Q: The target is an HTH merR-type domain-containing protein: MTSGHPLPRDPEPSLTIAQVAERTGLSHDTLRYYEKAGLIERVGRTTGNQRRYDTADLAWLEFLLRLRETGMSIADMQCFARLRAEGDTTVADRLAMLREHRADLAGRIRALRRNAAALDDKIDHYERLLHERQTGTDGPA

The starting nanobody is: QVQLVESGGGLVQPGRSLRLSCAASGYFNGFSPVAWYRQAPGKQRELVASINIKGGIKYADSVKGRFTISRDNGKNTVYLQMNSLKPEDTAVYYCNVGLVQYWGQGTQVTVSS

This is the structural model for those sequences.
């Protein structure tokens, strides 16, 4: 294990849009939408018909997809991306957005846990009904 | 950052099986794509098998039907089951978790009689 150092990397670890689509399961149209919506920047221009995503682009996209998976709206993601593009002067604003998102997520996690507990109670109820039918504790069915 | 440790390689005879493991440190969940790559001496690194974020699985044509990629999110581990090994499968095998690709030391697989 390299103590405190990043793992070695090959030079220019980049992916085409097709490789990114394959790795993410997203369509080419969705990735192009992200570019048009200002969520990701077009980088690594080529004279061909392929775009390349470098390490920084991939890290950013991975972060965006996590925000989306945890319920951040496209509008809020666009706001975050715009603030990021403005540079270091907006770090506090971006942190505030992430803290609010994290708090919302925590609330949703708590609600799911309560719902799971209620489901467990219902399962217990049906297990008792099944047991009573099998042992005849309620009398003949 | 994620640190990846590949293991399970070795020297085996043609027709035999090996199971490679990749232990990932740090955050790892079903949201991250996973993949196995290999690089034979003098050749470019190639994709062997992958599971994308939506769970779609893809294999290189040369290994389809013989290799199986899987993962155990509870153990932060990615596997590659390699059956019916051939000499042309000889390579260093590398795993990857996430969109950002890191290359570690890999694990050597040698298929020779």
């Amino acid at each position: 294990m390299t103590s405190g150092h990043p793992l070695p990397r090959d030079p220019e670890p980049s992916l085409t849009i097709a490789q990114v689509a394959e790795r993410t399961g997203l369509s080419h149209d969705t990735l192009r939408y992200y570019e048009k919506a200002g969520l990701i920047e077009r980088v690594g221009r080529t004279t061909g018909n392929q775009r390349r995503y470098d390490t920084a682009d991939l890290a950013w996209l991975e972060f965006l997809l996590r925000l989306r998976e945890t319920g951040m709206s496209i509008a809020d993601m666009q706001c975050f991306a715009r603030l990021r593009a403005e540079g270091d002067t907006t770090v506090a604003d971006r942190l505030a957005m992430l803290r609010e998102h994290r708090a919302d997520l925590a609330g949703r996690i708590r609600a799911l846990r309560r719902n799971a507990a209620a489901l467990d109670d219902k399962i217990d109820h049906y297990e008792r009904l099944l047991h009573e039918r099998q042992t005849g504790t309620d009398g003949p069915a | 950052q994620v640190q990846l440790v590949e293991s399970g390689g070795g020297l085996v005879q043609p027709g035999r099986s090996l199971r490679l493991s990749c232990a990932a440190s740090g955050y790892f969940n079903g949201f991250s794509p996973v993949a196995w790559y290999r690089q034979a001496p003098g050749k470019q690194r190639e994709l062997v098998a992958s599971i994308n974020i939506k769970g779609g699985i893809k294999y290189a044509d040369s290994v389809k039907g013989r290799f199986t990629i899987s993962r155990d999110n509870g153990k932060n581990t990615v596997y590659l089951q390699m059956n019916s090994l051939k000499p042309e499968d000889t390579a260093v095998y590398y795993c990857n978790v996430g969109l950002v690709q890191y290359w570690g030391q890999g694990t050597q697989v040698t298929v020779s009689s």

A: All structures and binding effects here are computed, and none is measured.

Q: Numbering each chain sequentially, what happens with the binder mutations G to I at position 98 and L to I at position 99?

A: In CDR3, the G98 backbone hydrogen-bonds to target R23, while L99 nestles against target T24, L58, L61 and E62. The mutant is predicted to bind far more weakly, with no reliable placement. Two beta-branched side chains may distort this loop.

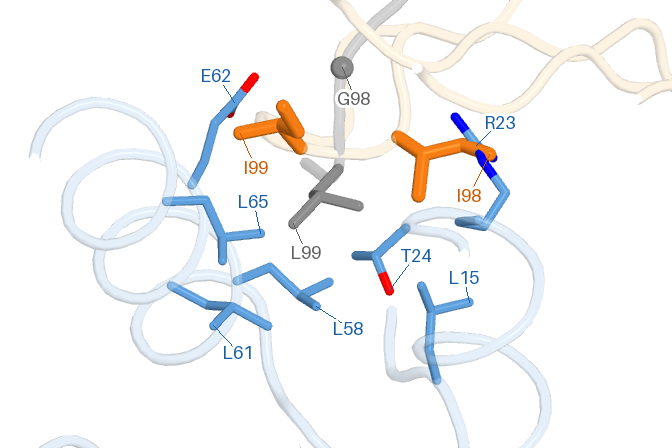
Isoleucines at binder positions 98 and 99, overlaid on the earlier pose near target R23, L58 and E62, with old side chains gray, new ones orange and target residues blue. Only one of the repeated predictions is pictured each time, with dashes for its possible hydrogen bonds; some don't hold up in repeat predictions, and the text doesn't count them.

Q: What about F to I at position 31 and K to H at position 54?

A: F31 in CDR1 rests against target E69, and K54 in CDR2 against target G25. The pair is predicted to impair binding severely. No convincing complex emerges, so the cause is unclear.

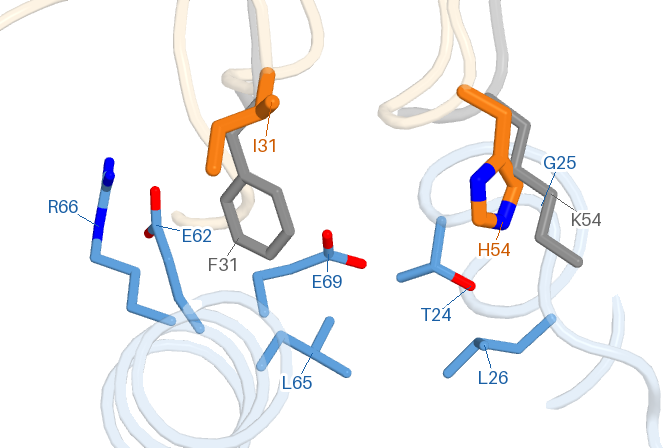
Binder mutations to I31 and H54, with target G25, R66 and E69.

Q: And N to G at position 29 with K to Q at position 54?

A: N29 in CDR1 grazes target R66, and K54 contacts target G25. These mutations are predicted to be tolerated, with no real gain, so the starting design remains the current lead. G29 makes no lasting contact, while Q54 still meets G25, suggesting that this contact needs no positive charge.

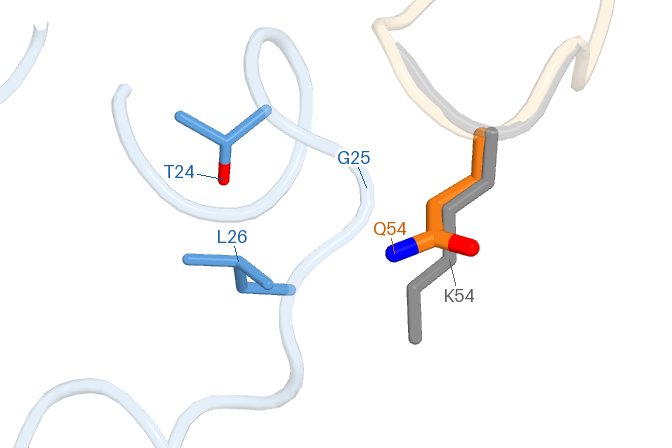
K to Q at binder position 54, beside target T24, G25 and L26.

Q: How does G to P at position 98 fare with Y to F at position 102?

A: G98 bonds to target R23, and Y102, also in CDR3, leans on target R9. This is expected to hurt greatly, leaving no dependable pose. Proline may restrict the backbone shape needed to reach R23.

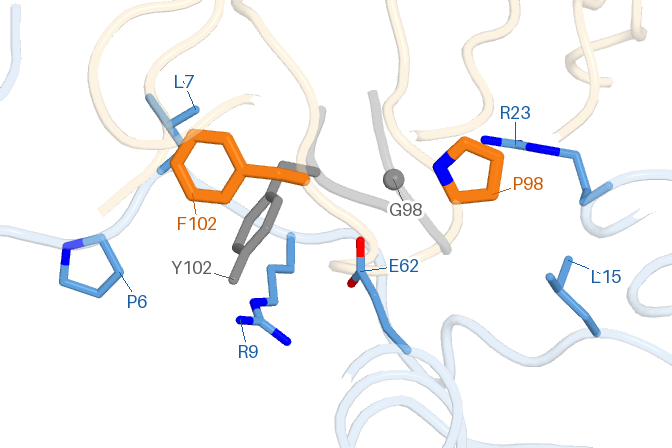
Binder mutations to P98 and F102, overlaid on the earlier pose near target R9 and R23.

Q: What if G to F at position 98 accompanies Y to F at position 102?

A: The same contacts with target R23 and R9 are involved. The mutant is predicted to be very damaging and cannot be placed reliably. Position 98 may lack room for a side chain, though no mutant changes it alone.

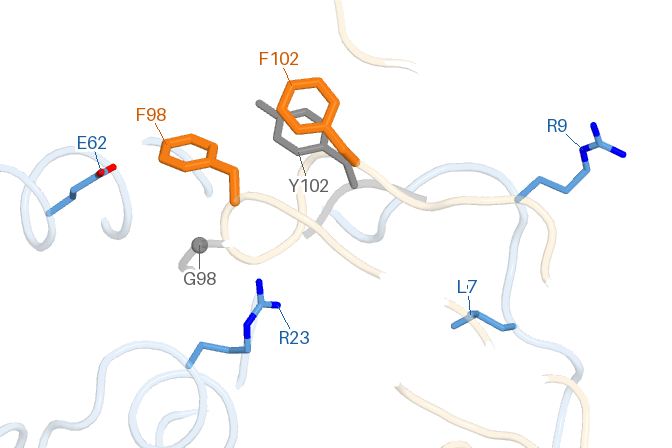
Phenylalanines at binder positions 98 and 102, with target R9, R23 and E62.

Q: What comes of N to W at position 52 and V to D at position 100?

A: N52 in CDR2 hydrogen-bonds to the target's E22 backbone and touches its R23, T24 and G25. V100 in CDR3 covers target L58 and A59. The pair is predicted to weaken binding sharply, and the pose is uncertain. Tryptophan may crowd its site, while aspartate would bring charge to a nonpolar patch.

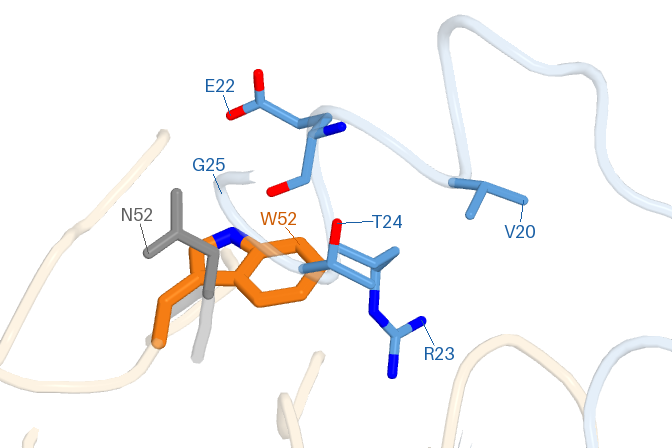
N to W at binder position 52, overlaid on the earlier pose near target E22 through G25.

Q: And N to S at position 52 with L to T at position 99?

A: N52 bonds to target E22, and L99 lies against target L58, L61 and their neighbors. This mutant is predicted to bind much more weakly, with no trustworthy arrangement. The smaller side chains may fall short of both sites.

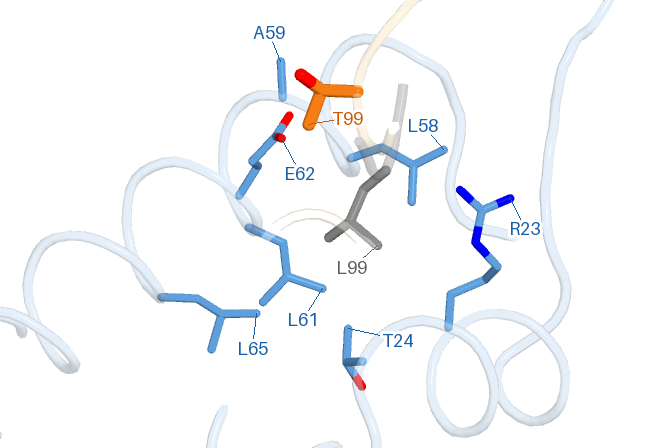
L to T at binder position 99, overlaid on the earlier pose near target T24, L58 and L61.

Q: What about F to Y at position 28 and P to A at position 33?

A: In CDR1, F28 has no stable target contact and P33 touches target R23. The mutant is predicted to strengthen binding and becomes the current lead. Y28 brushes target R66, and A33 keeps the R23 contact. Binder S32 and the L99 backbone gain hydrogen bonds to target E62, and L99 also reaches R23. Removing proline may let the loops settle, but either mutation could be responsible.

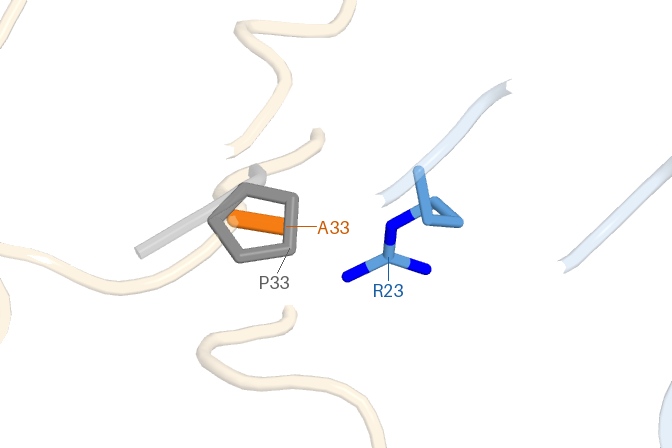
P to A at binder position 33, beside target R23.

Q: From there, what do Y to I at position 28 and F to Y at position 31 do?

A: Y28 skims target R66, while F31 now lies along target L65, R66 and E69. The change is expected to hurt. I28 has no persistent contact, and Y31 retains only E69. Binder Q101 reaches target L15, but S32 loses its bond to target E62, suggesting a less well seated CDR1.

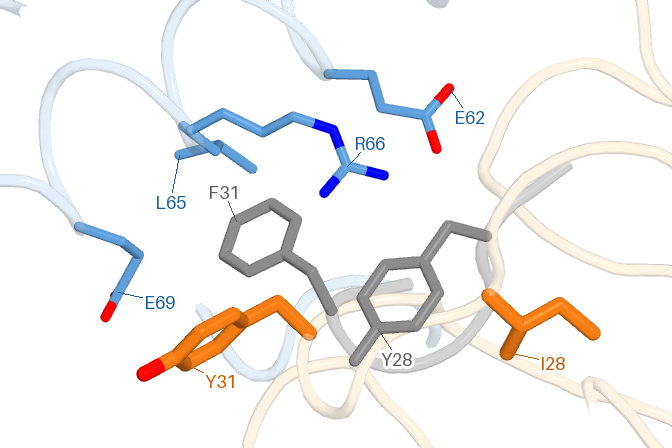
Binder mutations to I28 and Y31, with target L65, R66 and E69.

Q: How about Y to H at position 27 and N to D at position 52?

A: Y27 in CDR1 hydrogen-bonds to target E62, and N52 to the target's E22 backbone. This is predicted to impair binding. The binder shifts and both bonds vanish, though D52 still touches target R23 through G25. Histidine may be too short, and charged aspartate cannot donate a hydrogen bond as asparagine does.

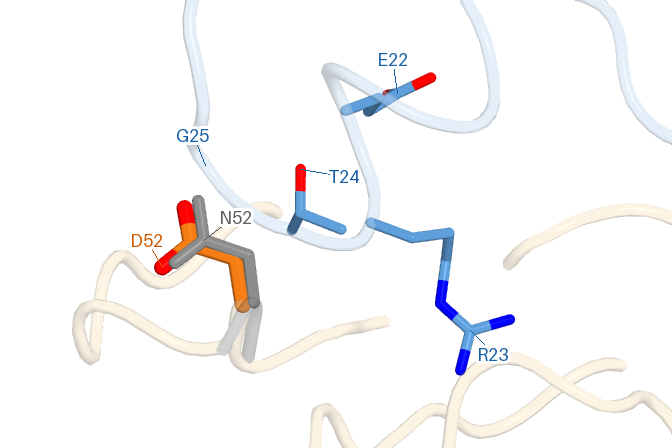
N to D at binder position 52, beside target E22 through G25.

Q: What follows from K to N at position 54 and V to P at position 100?

A: K54 meets target G25, and V100 sits against target T55, L58 and A59. The combination is predicted to be highly damaging, without a credible pose. Proline might bend CDR3 out of shape.

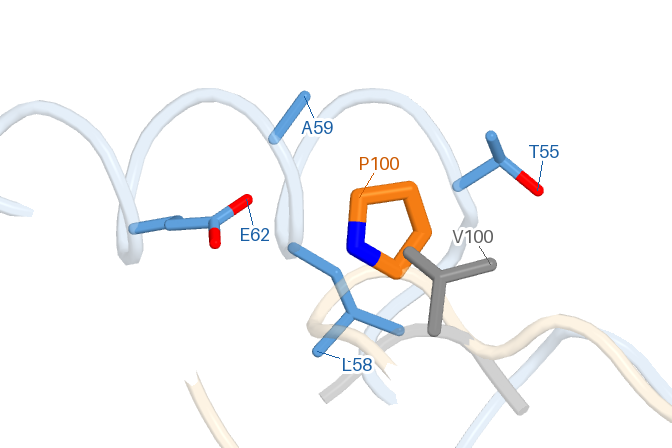
V to P at binder position 100, near target T55, L58 and A59.

Q: And K to D at position 54 with V to Y at position 100?

A: The old residues again touch target G25 and the patch around target L58. This mutant is predicted to bind far more weakly, and its placement is unresolved. Tyrosine may be too bulky, although the aspartate could also contribute.

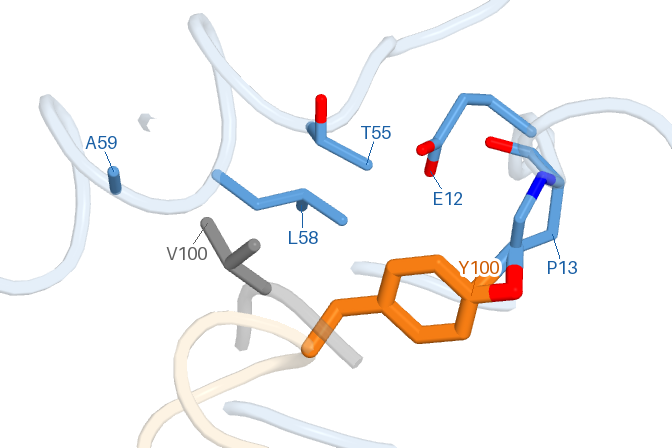
V to Y at binder position 100, near target P13, T55 and L58.

Q: What about N to I at position 29 and G to S at position 30?

A: Neither CDR1 residue holds a steady contact in the current lead. The mutant is predicted to improve binding and takes over as the current lead. The pose shifts and the S30 backbone hydrogen-bonds to target R66, while I29 stays unengaged. Binder Y27 settles against target E62 as S32 loses its bond there. Since the new bond uses backbone, the benefit may come from loop shape.

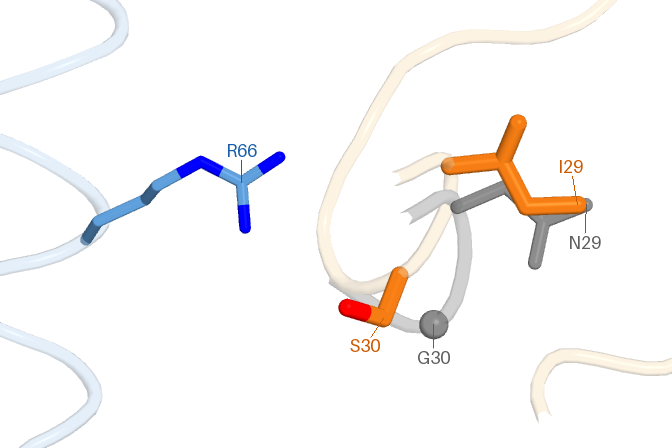
Binder mutations to I29 and S30, with target R66.

Q: On that background, how do F to N at position 31 and V to N at position 100 fare?

A: F31 contacts target E69, and V100 covers target T55, L58 and A59. The pair is predicted to weaken binding greatly. In a shifted pose, N31 only grazes target R66 and E69, and N100 bonds to target R23. Despite some new contacts, binder Y27 and A33 lose packing, and K54 loses its backbone bond to target T24. Polar amides seem to replace the nonpolar surfaces poorly.

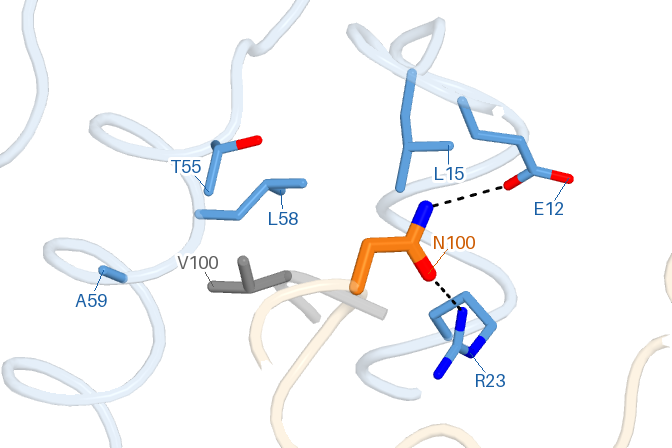
V to N at binder position 100, with target R23, L58 and A59.

Q: What happens with Y to L at position 28 and F to R at position 31?

A: The Y28 backbone now bonds to target R66, and F31 rests on target E69. This is expected to hurt badly. R31 forms a salt bridge with E69, while L28 scarcely reaches R66. The bridge may not repay the lost bond and aromatic rings, though the contacts hardly explain so large a drop.

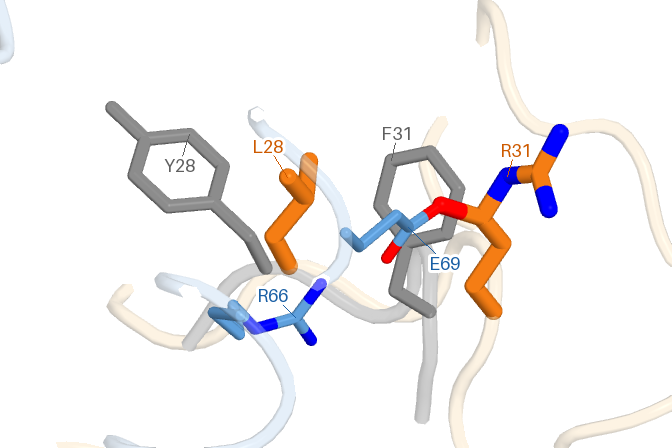
Binder mutations to L28 and R31, with target R66 and E69.

Q: And F to Y at position 31 with V to L at position 100?

A: F31 touches target E69, and V100 target T55, L58 and A59. The mutant is predicted to bind more weakly, so the current lead stays. Y31 keeps its contact, but L100 misses A59, perhaps because compact valine fits the patch better.

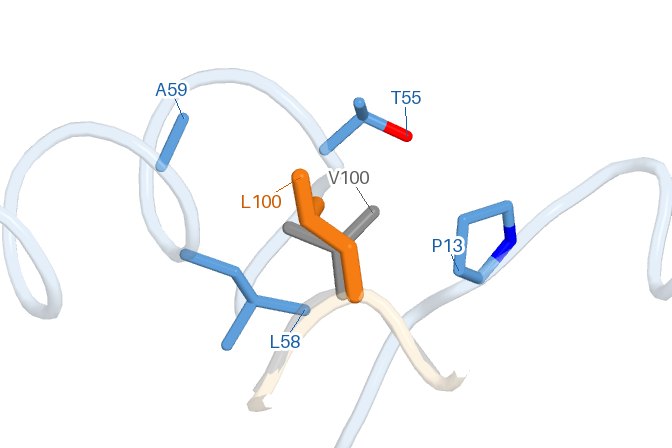
V to L at binder position 100, beside target T55, L58 and A59.

Q: Which design comes out best overall?

A: It carries F to Y at position 28, N to I at position 29, G to S at position 30 and P to A at position 33. It is predicted to bind far more tightly than the start, with moderate confidence in the modelled interface.

Its sequence is: QVQLVESGGGLVQPGRSLRLSCAASGYYISFSAVAWYRQAPGKQRELVASINIKGGIKYADSVKGRFTISRDNGKNTVYLQMNSLKPEDTAVYYCNVGLVQYWGQGTQVTVSS

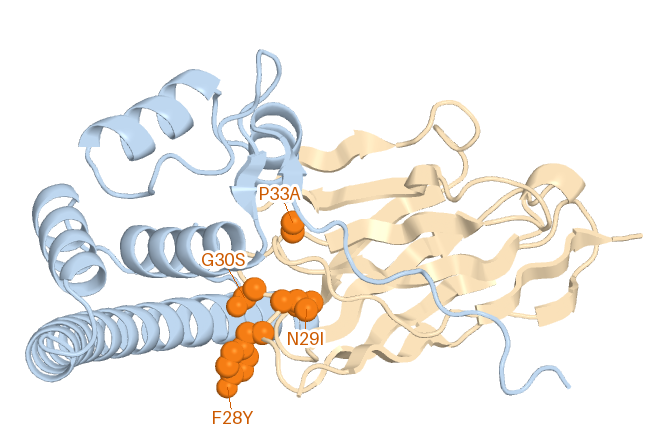
The final complex, with the target pale blue, the binder pale orange and side chains that differ from the start as orange spheres.

Q: What does this target want from a binder?

A: The predictions favor surrounding target R23 with hydrogen bonds from binder N96 and the backbones of I53 and G98, with an amide at binder position 52 bonding to the target's E22 backbone. They favor nonpolar leucine and valine at binder positions 99 and 100, against the helix bearing target L58. In CDR1, they favor Y27 bonding to target E62, the Y28 and S30 backbones reaching target R66, a phenyl ring at 31 against target E69, and small A33 beside R23. Binder position 54 accepts lysine or glutamine, at least in the starting design.

They disfavor replacing the binder's G98, N52 or F31, reshaping L99, or putting polar, larger or proline residues at 100, and a new salt bridge does not guarantee a gain. Because the mutations come in pairs, each single-position preference remains an inference.